The site on this target mixes exposed hydrophobic side chains with acidic and basic ones, spread over several helices and the loops beside them. A binder there has to cover nonpolar surface while finding partners for any polar groups it buries. The target was the type-1 glutamine amidotransferase domain of the carbamoyl phosphate synthase small chain from Deinococcus geothermalis, and the binder was a 118-residue nanobody (VHH).

Target sequence: RVVLMDFGIKHTIIERLAEVGIEPIVVPAHTTPAQIMALQPHGLFLSNGPGDPAPLEYAHKTAWELMGLLPTFGICLGHQILGLAAGGQTFKMKFGHRGGNQPVKNLLTGNVEITSQNHGYAVDIASIPDGAFVATHVNLNDGTLEGMAHSRYPVFSVQYHPEASPGPHDSRYLFDRFIEEIDAFEGA

Starting nanobody: QVQLVESGGGLVQAGGSLRLSCAASGSTSSIYIMGWYRQAPGKERELVAAISSRTGRTYYADSVKGRFTISRDNAKNTVYLQMNSLKPEDTAVYYCAANDSRTRELYWGQGTQVTVSS

Structure prediction before any mutation:
């Protein structure tokens, strides 16, 4: 059972979560931490969505309060919300990243992944205090952050859209990673 | 099977303190979150505080932040709720709860009454 905070979630994301065995519970973006915990979730997902993440203070607060209590995965806007929740900053990109051919380097494997992206804001990983998140993915065209993982908690995110099909199919392992993080966190 | 037994409730004057305890017994190794809920008459049960056995991360409802502290003694499988600066609004039955990964069930204690008089 995973609570999905809906900032405008794409149906394909719900499908990819269901394919790895996740039971999705979609909730409105303003759902409070107490309301989320009352659903007895095994994980938290922060969805894609439009616009500037910085004004969404309710979302930063909720993400901060639940960080470390639940395994957490964020995509696109959700990635940006997690960066802000940890005390970091976002910035508006001059042109943004749009398209299905964006090259991303996975810093953990050394592999280059071709990704689908549609965003105008990015997380400044250096602005996150105490090294709470470490970079896992970077855009090869301009070096912007494309993925990060929490140094202590089972919390990770990507800026790009790993759910996209057709096109960059080599990014779908992240949904498998999320279920693995949930299982490890529960100690099963 | 997990059994939860609360203790430490009672009557206290406003501004006072109480410490609730919840002892977990049975198959406790798969418990990954423990917490306290409360239910006032005519209201829904609400989460007050929670703590992860995996990370030590804590959660508090806004209404109790700065006044209540949740802690866990891993050796005793016991969770505590220290309630300071109590208000009449804190009057409720307080329930211990535990999330278990093996059964995927939420286990509840019997509840302990906390009454804060003005």
């Amino acid at each position: 059972r995973v609570v999905l905070m809906d900032f405008g979630i794409k149906h394909t994301i719900i499908e990819r979560l269901a394919e790895v065995g996740i039971e999705p519970i979609v909730v409105p973006a303003h759902t409070t931490p107490a309301q989320i915990m009352a659903l007895q979730p095994h994980g938290l997902f922060l969805s894609n969505g439009p616009g500037d993440p910085a004004p969404l203070e309710y979302a930063h607060k909720t993400a901060w309060e639940l960080m470390g209590l639940l395994p957490t995965f964020g995509i696109c806007l959700g990635h940006q919300i997690l960066g802000l929740a940890a005390g970091g900053q976002t910035f508006k990109m001059k042109f943004g990243h749009r398209g299905g051919n964006q090259p991303v380097k996975n810093l953990l494997t050394g592999n280059v992944e071709i990704t689908s992206q549609n965003h105008g804001y990015a997380v400044d990983i250096a602005s996150i205090p105490d090294g709470a998140f470490v970079a896992t993915h970077v855009n090869l065209n301009d070096g912007t952050l494309e993925g990060m993982a929490h140094s202590r908690y089972p919390v990770f995110s990507v800026q790009y859209h790993p759910e996209a099909s057709p096109g960059p199919h080599d990014s779908r392992y992240l949904f498998d990673r999320f279920i693995e993080e949930i299982d490890a966190f529960e100690g099963a | 099977q997990v059994q939860l037994v609360e203790s430490g409730g009672g009557l206290v004057q406003a501004g006072g303190s109480l410490r609730l305890s919840c002892a977990a017994s049975g198959s406790t190794s798969s418990i990954y979150i423990m917490g306290w809920y409360r239910q006032a008459p005519g209201k829904e049960r609400e989460l007050v505080a929670a703590i992860s056995s995996r990370t030590g991360r804590t959660y508090y409802a806004d209404s109790v932040k700065g006044r209540f502290t949740i802690s866990r003694d891993n050796a005793k499988n016991t969770v505590y709720l220290q309630m300071n600066s109590l208000k009449p609004e804190d009057t409720a039955v307080y329930y211990c709860a535990a999330n278990d990964s093996r059964t995927r069930e939420l286990y509840w204690g019997q509840g302990t009454q906390v009454t804060v008089s003005s």

Structures and outcomes alike were computed rather than measured, with each effect judged by comparing predicted interfaces. Each design was made from, and compared with, the best one so far, called the template. Mutated positions always belong to the nanobody, which is numbered sequentially rather than by an antibody scheme.

## Design 1: position 104

The first mutation was R to Y at position 104, in CDR3, where the arginine lay against target H42. It was predicted to be deleterious. The variant could not be placed reliably on the target, perhaps because a rigid, neutral ring was a poor substitute for a flexible cation.

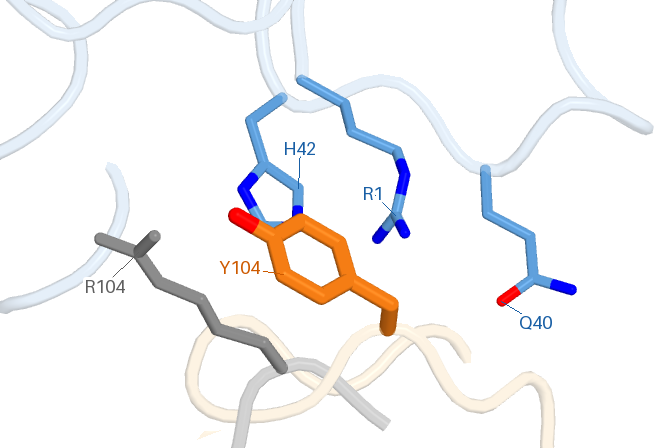
R to Y at position 104 near target R1, Q40 and H42, with the old side chain gray, the new one orange and target residues blue. The close-ups each come from a single predicted structure, whose polar contacts are dashed; some don't hold up in repeat predictions, and the text doesn't count them.

## Design 2: position 101

S to R at position 101 replaced a CDR3 serine that touched target E186 and hydrogen-bonded to its backbone. The design was predicted to bind worse, and its pose was uncertain. Arginine might have paired with the glutamate, but its bulk probably did not suit this spot.

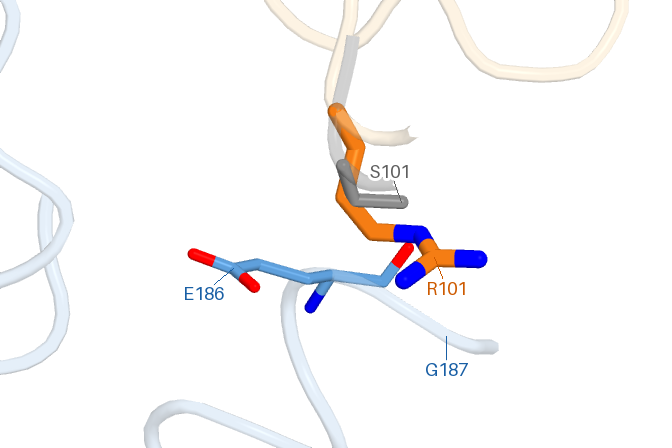
S to R at position 101, with target E186 and G187.

## Design 3: positions 52 and 101

S to A at position 52 was combined with S to I at position 101. The first serine, in CDR2, grazed target G68, L69 and F185, and the second bonded to the E186 backbone. Together the mutations were expected to reduce affinity. No dependable pose emerged. Branched isoleucine may have crowded E186, though the two effects could not be separated.

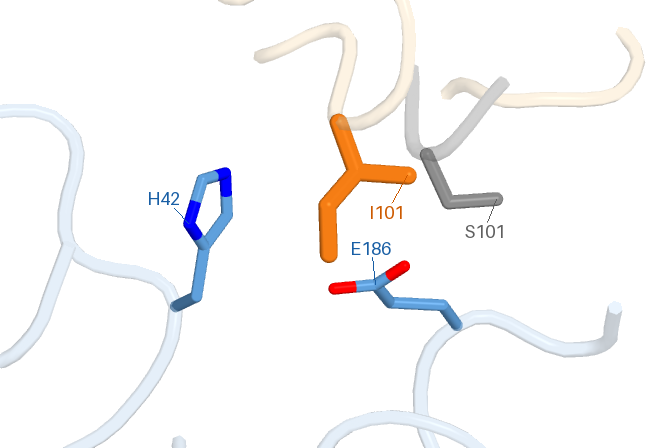
S to I at position 101, with target H42 and E186.

## Design 4: position 57

R to W at position 57 changed a CDR2 arginine that hydrogen-bonded to the backbone of target W64 and M67 and also touched G68, L69 and Y153. By the model, this design was far less likely to bind, and it had no settled placement. The broad indole probably could neither fit the same space nor reproduce those bonds.

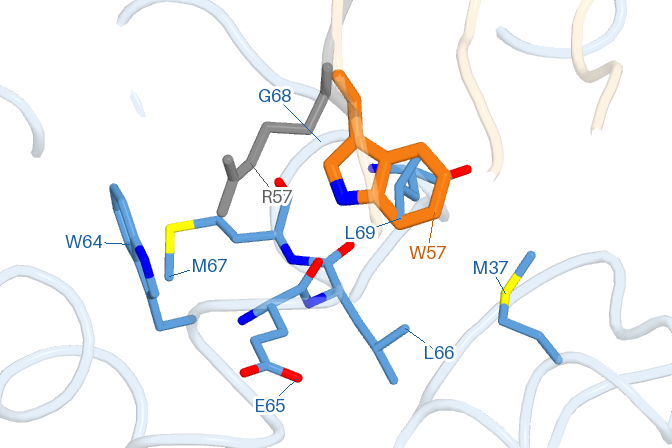
R to W at position 57, laid onto the template's pose, with target W64, E65, M67, G68 and L69.

## Design 5: position 101

S to G at position 101 removed the side chain of the serine bonded to the target's E186 backbone. This was predicted to be beneficial, and the design became the template. Glycine only brushed E186, but nanobody R104 now formed salt bridges with target D183 and E186. A smaller, more flexible residue may have let the loop settle closer to these acids.

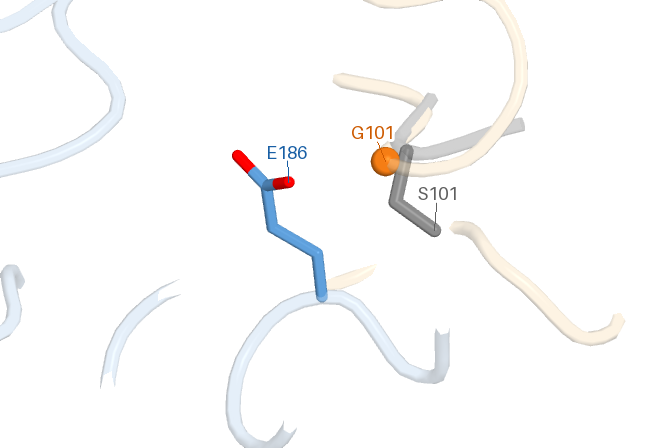
S to G at position 101, with target E186.

## Design 6: position 104

R to Y at position 104 was tried on the new template, where the arginine touched target H42 and paired with D183 and E186. A large drop in affinity was predicted. The model found no convincing pose, consistent with tyrosine lacking the charge for those salt bridges.

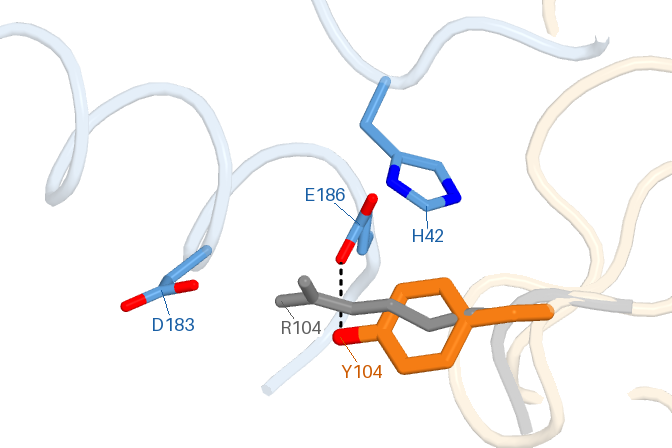
R to Y at position 104, with target H42, D183 and E186.

## Design 7: position 57

R to F at position 57 again replaced the arginine bonded to the backbone of target W64 and M67. The design was predicted to bind worse. The ring rested against target E65, G68, L69 and Y153. Nanobody I33 and A50 gained contact with target L69, and nanobody L47 with target A34. These mostly nonpolar gains apparently did not repay the lost hydrogen bonds.

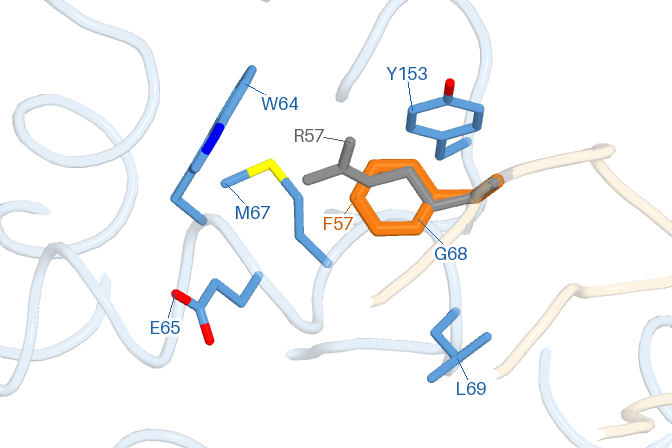
R to F at position 57, with target W64, E65, M67, G68, L69 and Y153.

## Design 8: positions 59 and 104

Y to G at position 59 was paired with R to Y at position 104. The CDR2 tyrosine lay against target P33 and L69, and the arginine met H42, D183 and E186. The pair was predicted to be strongly deleterious, and the pose became unreliable. The mutation at 104 had caused a large predicted loss alone, so this said little about glycine at 59.

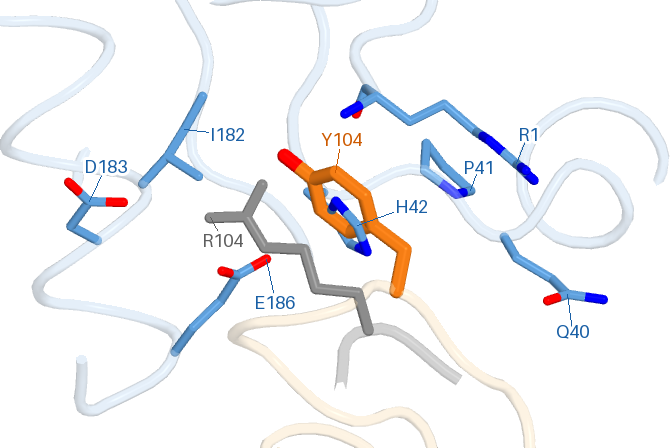
R to Y at position 104, laid onto the template's pose, with target H42, D183, E186 and their neighbours.

## Design 9: position 101

G to H at position 101 put a ring where glycine had only skimmed target E186. The model made this design much less likely to bind and could not place it with confidence. Along with the arginine, isoleucine and serine variants, this suggested that there was little room for a side chain here.

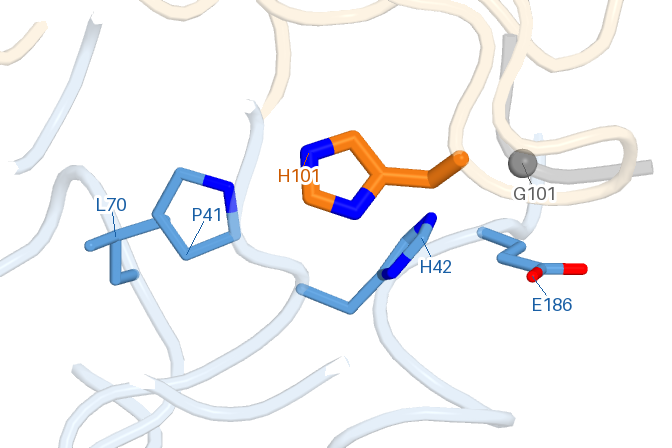
G to H at position 101, with target P41, H42, L70 and E186.

## Design 10: position 54

R to G at position 54 removed a CDR2 side chain that lay along target F185, from a residue hydrogen-bonded to the backbone of F185 and E186. It was expected to reduce affinity sharply. No reliable pose remained. Those residues end a helix, where exposed carbonyls suit a positively charged donor, so the arginine probably served as an anchor.

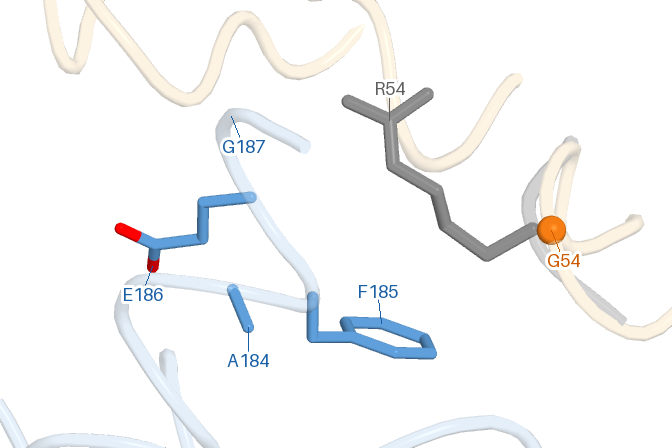
R to G at position 54, with target A184, F185, E186 and G187.

## Design 11: position 57

R to L at position 57 exchanged the arginine that reached the target's W64 and M67 backbone for a shorter, branched side chain. Predicted binding was far worse, and the placement was doubtful. Like tryptophan and phenylalanine, leucine probably took up space without supplying the polar contacts this pose used.

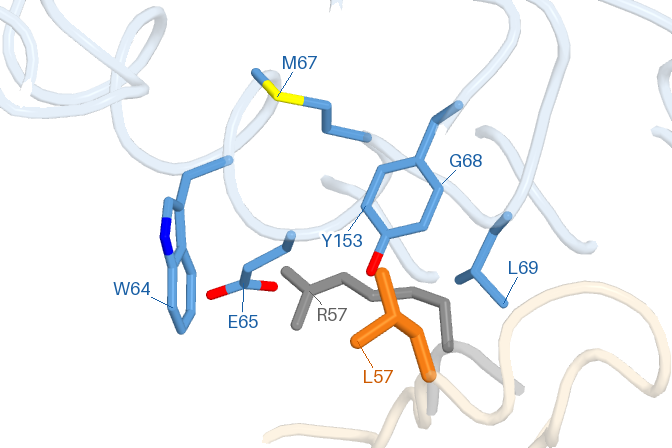
R to L at position 57, with target W64, E65, M67, G68, L69 and Y153.

## Design 12: position 59

Y to N at position 59 replaced the ring resting on target P33 and L69 with a small amide. The mutation was predicted to be deleterious. The model gave no trustworthy pose, possibly because a polar side chain was poorly suited to this nonpolar patch.

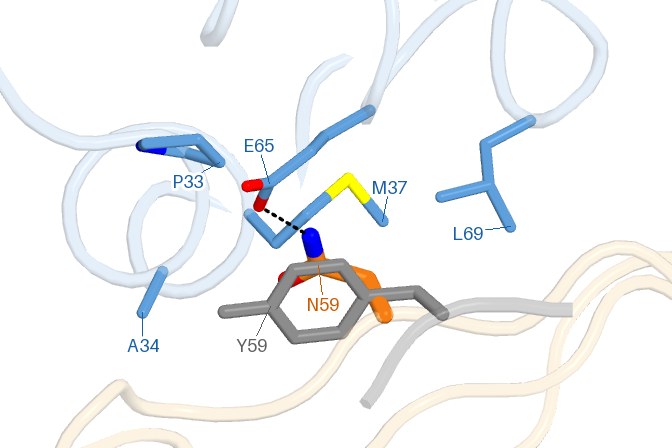
Y to N at position 59, with target P33, A34, M37, E65 and L69.

## Design 13: positions 33 and 104

I to N at position 33 came with R to K at position 104. The CDR1 isoleucine lightly touched target M37 and L69, while the arginine met H42, D183 and E186. The combination was predicted to be neutral, and the template was retained. Asparagine grazed target L69 and F185, lysine kept the E186 salt bridge, and nanobody T55 gained contact with target G68. Keeping the positive charge may have been enough, though opposing effects could have cancelled.

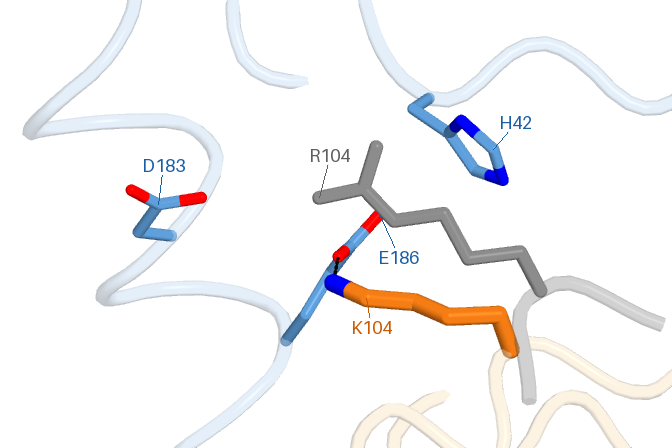
R to K at position 104, with target H42, D183 and E186.

## Design 14: positions 58 and 59

T to A at position 58 was combined with Y to G at position 59, both in CDR2. The threonine had no steady target contact, and the tyrosine lay on target P33 and L69. This design was expected to enhance affinity greatly, and it became the template.

The nanobody shifted on the target. A58 only brushed target G68 and L69, and G59 only E65 and L69. Nanobody Y32 left target E186, met H42 and hydrogen-bonded to the backbone of Q40 and P41. Nanobody L47 lost contact with target M37, and nanobody T55 with target Y153. Trimming CDR2 probably allowed a better seating, although neither mutation was tested alone.

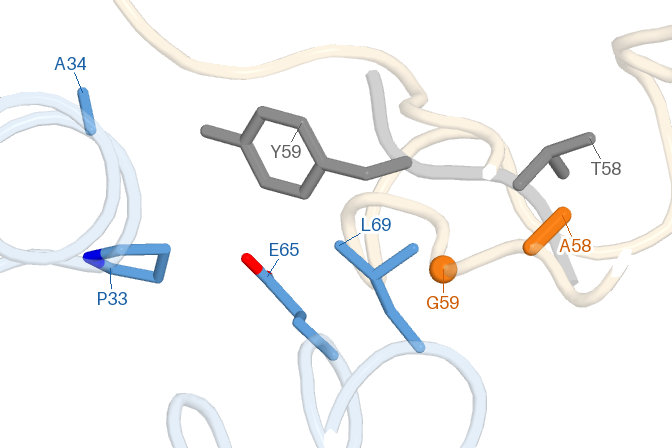
Y to G at position 59 and T to A at position 58, with target P33, A34, E65 and L69.

## Design 15: position 32

Y to L at position 32 replaced the CDR1 tyrosine that now bonded to the backbone of target Q40 and P41 and touched H42 and F185. The design was predicted to bind far worse, with no well-defined pose. Leucine has neither a hydroxyl nor an aromatic face, and both probably mattered here.

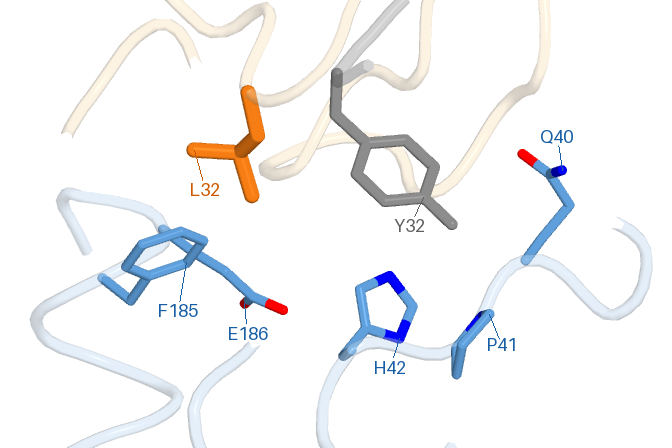
Y to L at position 32, with target Q40, P41, H42, F185 and E186.

## Design 16: positions 57 and 106

R to N at position 57 was made alongside L to V at position 106, in CDR3. In the shifted pose, the arginine lay against target Y153 and P154 without its earlier hydrogen bonds, and the leucine touched target A38. The pair was predicted to be strongly deleterious, leaving the placement uncertain. Asparagine may have fitted poorly, or valine may have fallen short of A38, but neither was isolated.

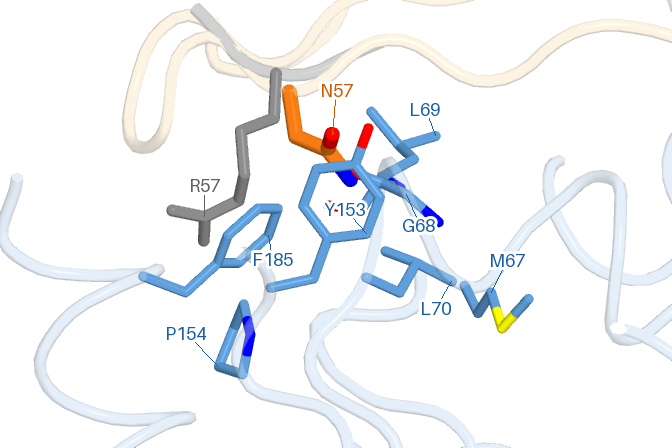
R to N at position 57, laid onto the template's pose, with target G68, L69, Y153, P154 and F185.

## Design 17: position 57

R to G at position 57 removed the side chain resting on target Y153 and P154. By the model, the design was more likely to bind, and it became the template. Glycine made only slight contact with target G68, L69 and Y153. Nanobody I33 lost its contact with target L69, and nanobody R104 lost a salt bridge with target E23. The contacts did not explain the gain, though an arginine that no longer bonded to the backbone may have become dispensable bulk.

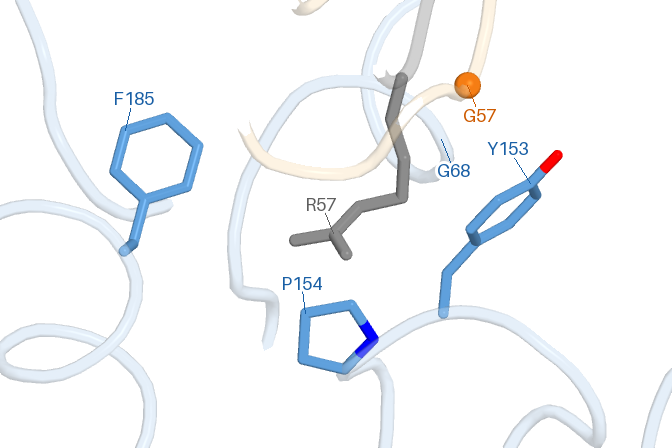
R to G at position 57, with target G68, Y153, P154 and F185.

## Design 18: position 104

R to G at position 104 removed an arginine whose only notable neighbour on the target was now the like-charged R1. The mutation was expected to reduce affinity greatly, and no reliable pose was found. Relieving repulsion should have helped, so the contacts did not account for this. The long side chain may have supported the shape of CDR3.

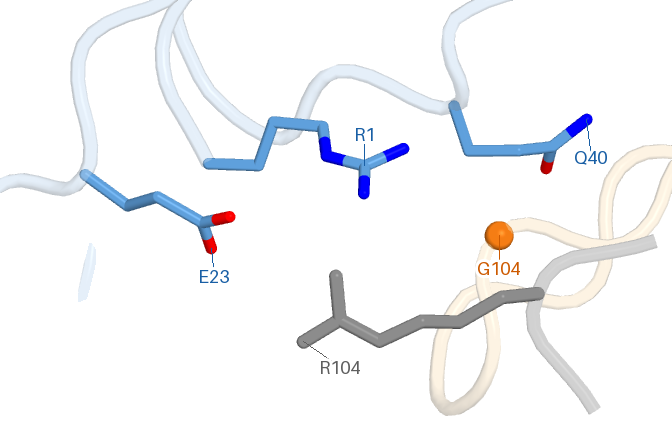
R to G at position 104, laid onto the template's pose, with target R1, E23 and Q40.

## The final design

Design 17 was the best overall, with a confidently modelled interface and far better predicted binding than the start. It carried R to G at position 57, T to A at position 58, Y to G at position 59 and S to G at position 101.

Final nanobody: QVQLVESGGGLVQAGGSLRLSCAASGSTSSIYIMGWYRQAPGKERELVAAISSRTGGAGYADSVKGRFTISRDNAKNTVYLQMNSLKPEDTAVYYCAANDGRTRELYWGQGTQVTVSS

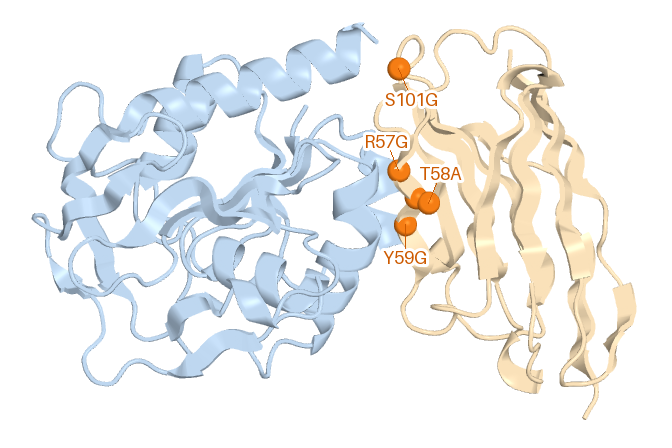
The final complex, with the target pale blue, the nanobody pale orange and the side chains that differ from the start as orange spheres.

## What the target wanted

The predictions favored hydrogen bonds to exposed target backbone, supported by nonpolar contact. The clearest anchors were the nanobody's aromatic donor Y32, bonded to target P41 beside H42 and F185, and its long, basic R54, bonded to target F185 and E186. Small polar S52 and T55 bonded to the backbone of target L69 and G68, and N99 to target M37 and Q40. Nanobody I33, Y37, L47 and L106 covered the target helix from P33 to A38, and nanobody D62 paired with target K61. Most of these supporting residues were never mutated alone.

The predictions also favored very small residues at 57 to 59 and at 101, and a long cation at 104. They disfavored bulk at 101, large hydrophobes at 57, asparagine at 59, tyrosine or glycine at 104, and removal of either anchor. The preference at 57 appeared to depend on the pose: arginine outperformed its substitutes while it bonded to the target backbone, and glycine was tried, and favored, only after the nanobody had shifted.